# Side-chain changes in a minibinder against a YhcH/YjgK/YiaL family protein

The target was a YhcH/YjgK/YiaL family protein from Dialister.

Target sequence: MITGDIHHLEAYEKQLPPFISQCLRAVRDFDFASVPDGKYELLGCTMSVESPVTEPEEDRKLEGHKKFIDIQYEIRGEEEWIGVETIFDSPRVVESHEDRDLYFFASHKEKESKVYFTEGRFAVFFPEDLHRPLCQGKQGKEILRKAVMKVPVDKVR

Starting minibinder sequence: GRRRGERAALAVRLRHRGRDFYVIFFTRRDPDVLERLAERLVRRFRRRFGDDIEPDTEPFPSPEAAAAGLANPLQIPRDYVTEESLDRAVESYA

The two are predicted to dock like this:
Amino acid sequence: MITGDIHHLEAYEKQLPPFISQCLRAVRDFDFASVPDGKYELLGCTMSVESPVTEPEEDRKLEGHKKFIDIQYEIRGEEEWIGVETIFDSPRVVESHEDRDLYFFASHKEKESKVYFTEGRFAVFFPEDLHRPLCQGKQGKEILRKAVMKVPVDKVR
Amino acid sequence: GRRRGERAALAVRLRHRGRDFYVIFFTRRDPDVLERLAERLVRRFRRRFGDDIEPDTEPFPSPEAAAAGLANPLQIPRDYVTEESLDRAVESYA
């Protein structure tokens, strides 16, 4: 997992796979304010722009992907956090949706890392980085605006 | 940046066997390129599904105006389009 500030990508670029850096530059330069929520195609990748609501952490599922890398970008938000667990802790698979490249896991909450997201934050979740997004902060439920770009693993690895 | 430019959009309806698929191309720069993108997309659909594709295009002043009232359009910014973007649009219909 790599997380950082979209407005200072130059600080991360030498540490990132080149195509991931290209995708992050596309996200940085994308004028989200001038476009509606919906499904987009950029650089041969699907990017979803949505306005989800955060929920109590116990209502959020731990998820992972095998064929795609997630780039998540906080367009607007103050208190979202994302739970992160490594697949190498061998969490039990509780649901499988192979046709959607989506798997849900039983969380080992005591092994979780919390990643707090505010406006301008990005994260790159590799297949090894299981994530539990949309967890609410101390102020309760919050309407966010988020971009999620799905990058095929075979473009990177 | 905060550069303000009117975003031109082109809505492409691809009708095939009574099913509609919508793609919206948009740009802040040269809107003439959007028609060429639509032609390339139509050629790809015809290559995959034959000549019973009924394309239609309609220009709009913005991607928001183009998306209004359309069911689940796929939206493609001109600045980031690739040949693969067009192939993936065809796969999204299939």

All structures and outcomes came from computed models and their interface scores, not from experiments.

## The loop beside target Ser34

The first step combined Arg7→Leu and Phe25→Leu in the binder, and predicted affinity rose. Arg7, in a loop, had hydrogen-bonded to target Ser34, and leucine lay against that residue instead. Position 25, in the second strand, made no lasting target contact before or after. Elsewhere, binder Pro63 came to rest on target Val35, and binder Gln75 gained a hydrogen bond to target Tyr40. The binder may have settled more closely, but neither change could be credited alone. Both were carried forward.

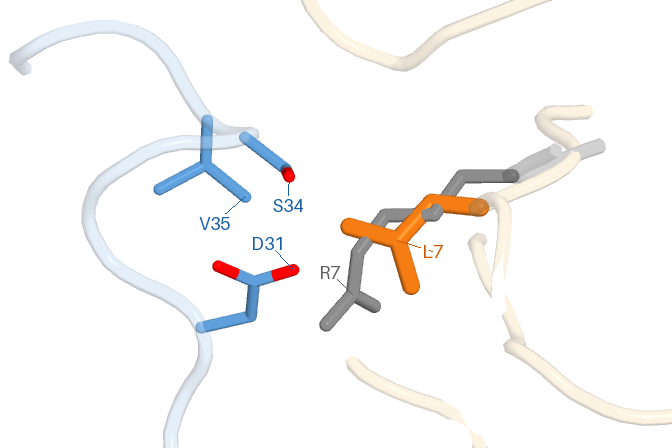
Arg7→Leu near target Asp31, Ser34 and Val35, with the old side chain in gray, the new one in orange and target residues in blue. In every panel, a dashed line is a polar contact in that particular model; the text counts only contacts that most of the models share.

## The helix over target Gly44

Glu84→Gly and Arg88→Ile, made together in the binder's third helix, scored far below the best design so far. Both original residues had touched target Gly44, and Glu84 had formed a salt bridge with target Lys155. Arg88 had paired with target Glu41 and hydrogen-bonded to target Thr46 and the Gly44 backbone. The variant could not be placed reliably on the target and was dropped. Neither new residue can supply those polar side-chain interactions, a likely cause, although the cost could not be divided between the changes.

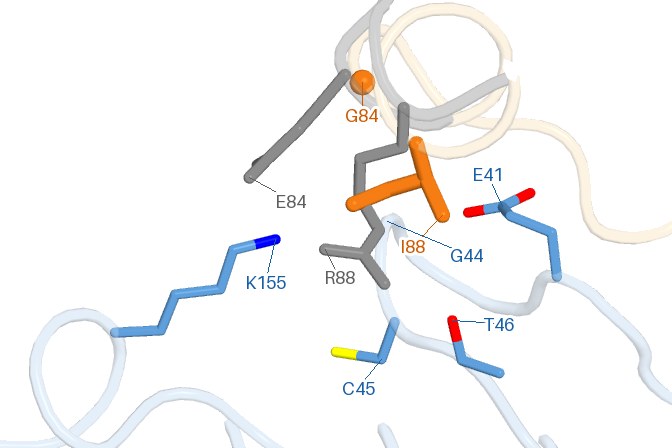
Glu84→Gly and Arg88→Ile with target Glu41, Gly44, Thr46 and Lys155.

## Around target Phe30, Val35 and Pro36

With Phe26→Tyr, in the binder's second strand, the modelled interface deteriorated sharply. Phenylalanine had nestled against target Phe30, Val35 and Tyr40, whereas the tyrosine variant had no dependable binding arrangement. Tyrosine adds only a hydroxyl, so this hydrophobic patch may lack the room or the hydrogen-bond partner for a polar group. Phe26 stayed.

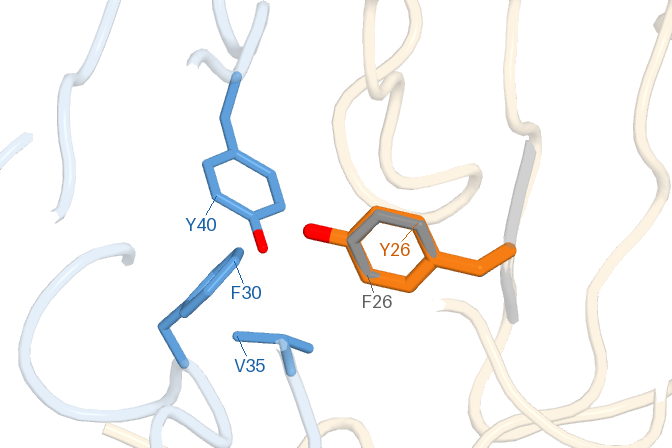
Phe26→Tyr, overlaid on the earlier design's pose, with target Phe30, Val35 and Tyr40.

Glu64→Arg, in the binder's second helix, was computed to be favorable and was kept. Glutamate had only grazed target Pro36. Arginine lay against target Val35 and Pro36 and hydrogen-bonded to the target backbone at Ala33 and Val35. Its guanidinium group can donate hydrogen bonds to backbone carbonyls, which a carboxylate cannot. That benefit apparently outweighed bringing a positive charge close to target Arg145.

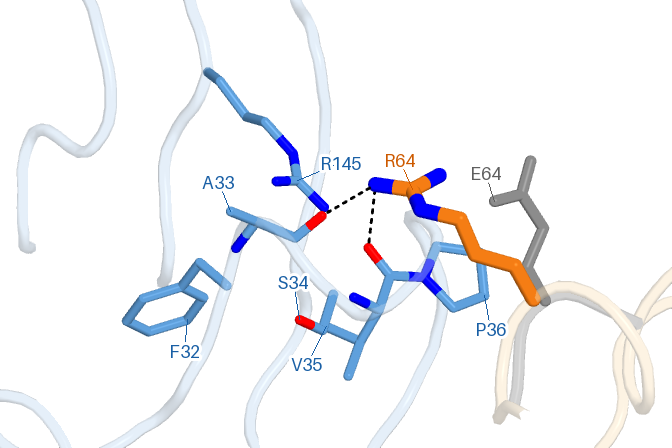
Glu64→Arg with target Ala33, Val35, Pro36 and Arg145.

Ala67→Met followed in the same helix, and predicted affinity fell steeply. Alanine had scarcely reached target Pro36, and methionine made fuller contact with it. However, binder Pro63 lost its contact with target Val35, and binder Tyr80 no longer packed against target Leu43. The longer side chain may have nudged the binder out of position, gaining a local contact at the expense of others. The change was discarded.

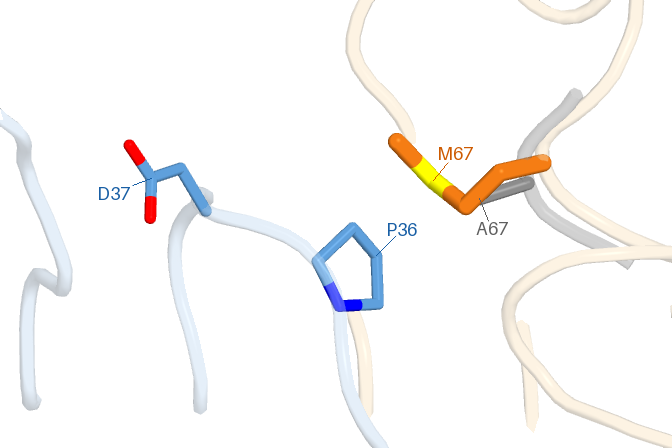
Ala67→Met beside target Pro36 and Asp37.

Gly5→Ala, in a loop near the binder's N-terminus, scored about level with the best design so far. Glycine had brushed target Asp31, and alanine had no consistent target contact. The added methyl group seemed to matter little at this peripheral site, and glycine was retained.

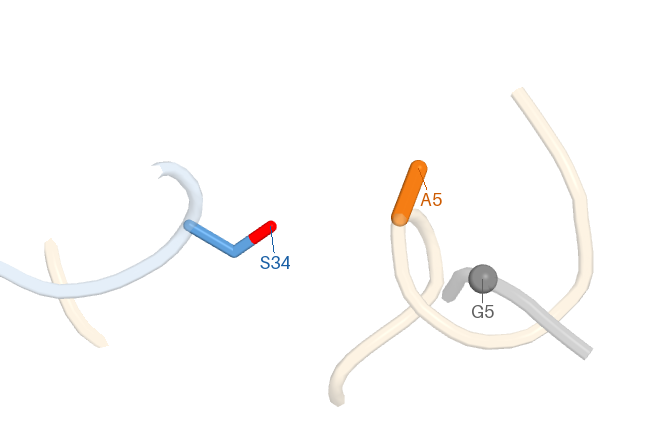
Gly5→Ala with target Ser34.

The next step, Phe26→Arg in the binder's second strand, was far inferior by the score and was not kept. The ring that had rested on target Phe30, Val35 and Tyr40 was gone, and the model could not position the variant with confidence. Together with the tyrosine result, this suggested that the patch prefers a nonpolar partner to a polar or charged one.

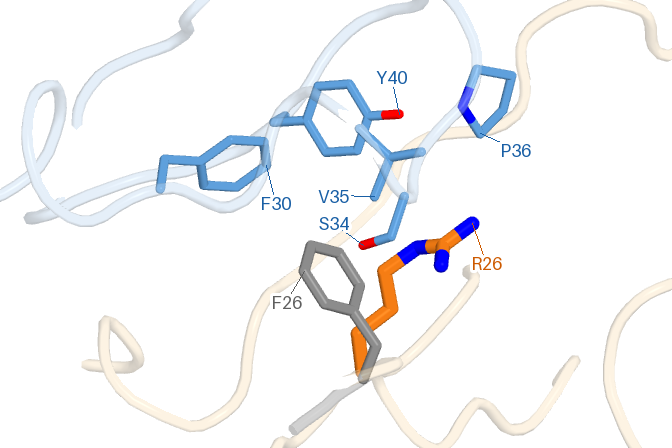
Phe26→Arg with target Phe30, Val35, Pro36 and Tyr40.

## Along the target strand from Gly38 to Leu42

Pro73→Gln, in the loop leading into the binder's fourth strand, was computed to be strongly unfavorable. Proline had made only glancing contact with target Lys39, yet the variant yielded no trustworthy complex. The contacts did not explain so large an effect. Proline's rigidity may help to position the adjoining strand, and it remained in the design.

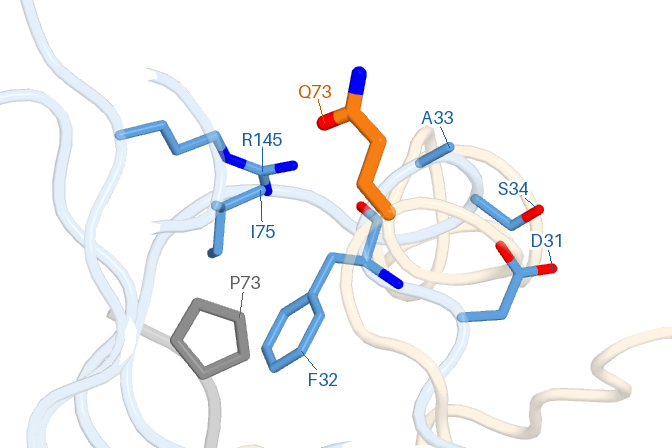
Pro73→Gln, overlaid on the earlier design's pose, with target Asp31, Phe32, Ala33, Ser34 and Arg145.

After Leu74→Asn, in the binder's fourth strand, predicted affinity fell markedly. Leucine had lain against target Lys39 and Glu41, and with asparagine the binder's placement became uncertain. Although both target residues end in charges, their hydrocarbon stems offer a nonpolar surface, which the polar asparagine probably covered poorly. Leu74 was kept.

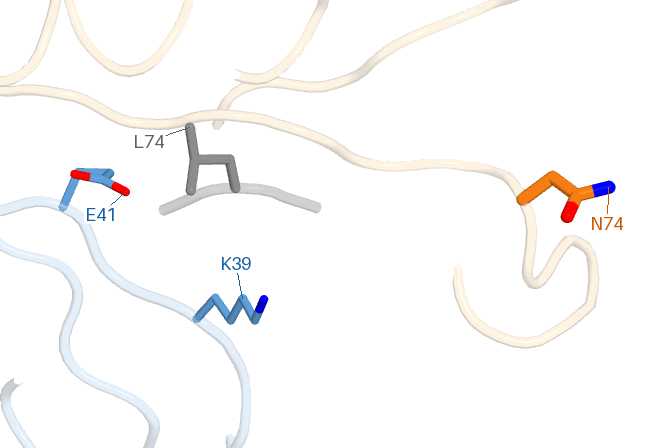
Leu74→Asn, overlaid on the earlier design's pose, with target Lys39 and Glu41.

The binder changes Val33→Glu and Gln75→Arg together scored far below the best design so far. Val33, in the first helix, had no persistent target contact. Gln75, in the fourth strand, had formed backbone-to-backbone hydrogen bonds with target Lys39 and Glu41, and had both touched and hydrogen-bonded to target Tyr40. No reliable complex emerged for the variant. Arginine may have fitted poorly there, or glutamate may have disturbed the binder's fold. Neither was carried forward.

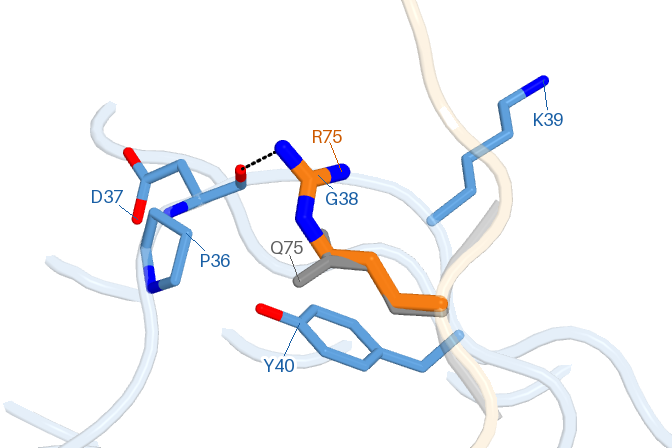
Gln75→Arg with the target segment from Pro36 to Tyr40.

Gln75→Val was made alone, and the modelled interface deteriorated greatly. Glutamine's backbone pairing and its contacts with target Tyr40 gave way to an unresolved binding arrangement. Valine generally suits strands and has the same backbone groups, so the loss probably came from its short, branched side chain, which would reach less of the target. The change was set aside.

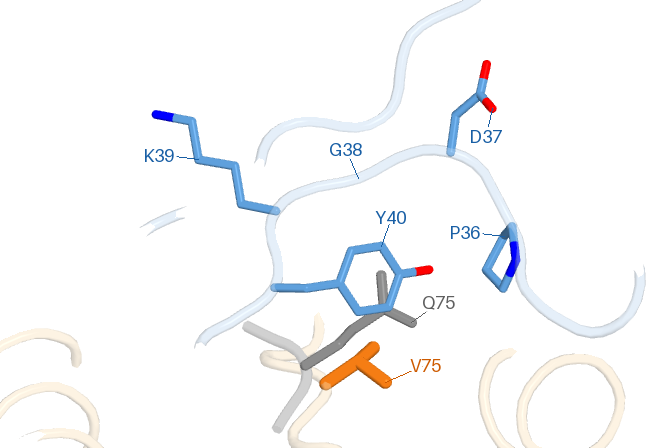
Gln75→Val with the target segment from Pro36 to Tyr40.

## The target's Leu43–Gly44 loop and Lys155

Glu84→Trp, in the binder's third helix, proved far inferior by the score. Glutamate had touched target Gly44 and paired with target Lys155, while the tryptophan variant could not be placed convincingly. Loss of the salt bridge, shared with the earlier step that put glycine here, was a plausible cause, though the bulky ring may have contributed. Glu84 stayed.

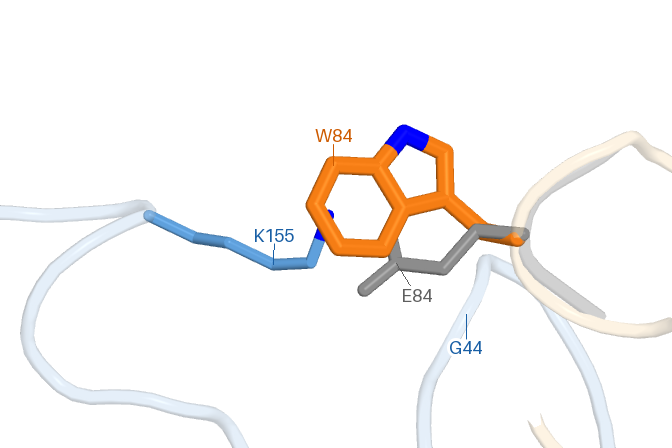
Glu84→Trp, overlaid on the earlier design's pose, with target Gly44 and Lys155.

At the neighboring binder position, Ser85→Phe was computed to be highly unfavorable and was dropped. Serine had hydrogen-bonded to the backbone of target Gly44, and the variant's position on the target was left in doubt. Phenylalanine has no hydroxyl and was probably too large for a spot where the helix runs close to the target backbone.

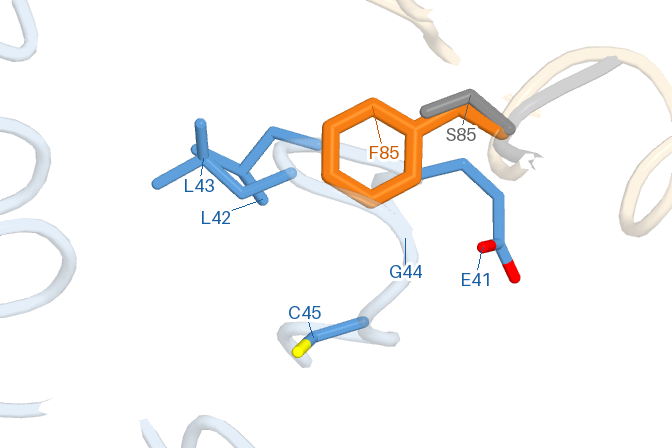
Ser85→Phe, overlaid on the earlier design's pose, with the target segment from Glu41 to Cys45.

## The surface around target Tyr40 and Leu42

With Gln75→Phe, in the binder's fourth strand, predicted affinity rose sharply, and the change was kept. The backbone hydrogen bonds to target Lys39 and Glu41 persisted. The hydrogen bond to target Tyr40 disappeared, but the ring spread across target Pro36, Gly38, Lys39 and Tyr40. This broader packing apparently more than repaid that loss, along with the lost packing of binder Pro63 on target Val35 and of binder Arg88 on target Glu41. Given the valine result, the site seemed to reward a large, flat side chain rather than hydrophobicity alone.

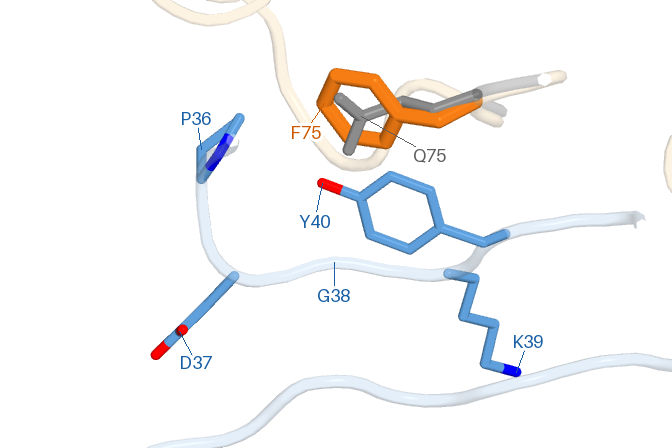
Gln75→Phe with the target segment from Pro36 to Tyr40.

Pro77→Asn, further along that strand, scored far below the best design so far and was not adopted. Proline had contacted target Phe30 and Leu42, whereas asparagine reached only Leu42. Binder Arg28 also lost its packing and salt bridge with target Asp31. Binder Pro63 and Arg88 regained the contacts lost in the preceding step, but these did not compensate. Proline's compact, nonpolar ring probably suited the hydrophobic surface better than an amide did.

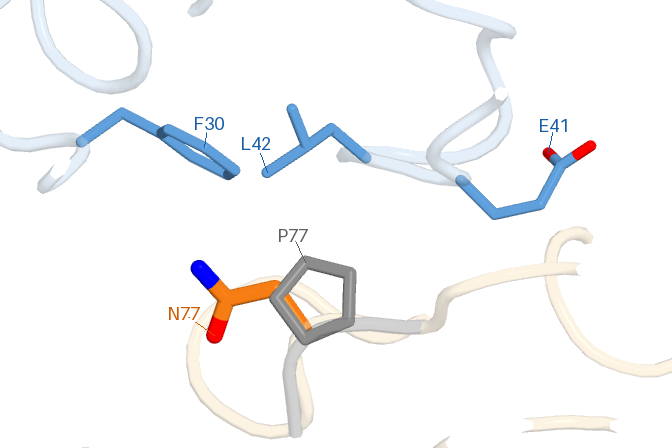
Pro77→Asn with target Phe30, Glu41 and Leu42.

## The interface as a whole

The best design overall carried Arg7→Leu, Phe25→Leu, Glu64→Arg and Gln75→Phe. It scored far above the starting design, and its interface was predicted with confidence.

Final sequence: GRRRGELAALAVRLRHRGRDFYVILFTRRDPDVLERLAERLVRRFRRRFGDDIEPDTEPFPSPRAAAAGLANPLFIPRDYVTEESLDRAVESYA

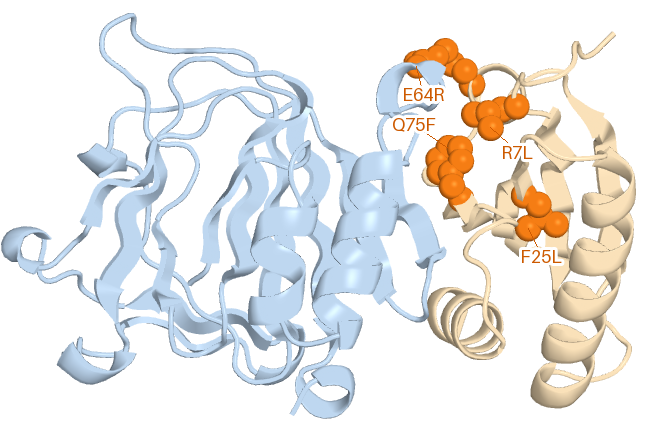
The final complex, with the target in pale blue, the binder in pale orange and side chains that differ from the start as orange spheres.

The predictions favored a binder strand paired with the target backbone at Lys39 and Glu41 and surrounded by nonpolar side chains. On the binder, that meant leucine at 74, a broad aromatic ring at 75, proline at 77 and phenylalanine at 26, with Pro73 leading into the strand. Binder Tyr80, never varied, extended the interface to target Ala26, Leu42 and Leu43.

Around this core, the models favored specific polar contacts: binder Arg64 donating hydrogen bonds to the target loop's backbone, a small Ser85 beside target Gly44, and an acidic Glu84 facing target Lys155. Binder Arg28 and Arg88 supplied salt bridges to target Asp31 and Glu41, respectively, though neither was tested alone. The predictions argued against polar replacements at binder positions 26, 73, 74 and 77, a short branched residue at 75, and added bulk at 67, 84 or 85.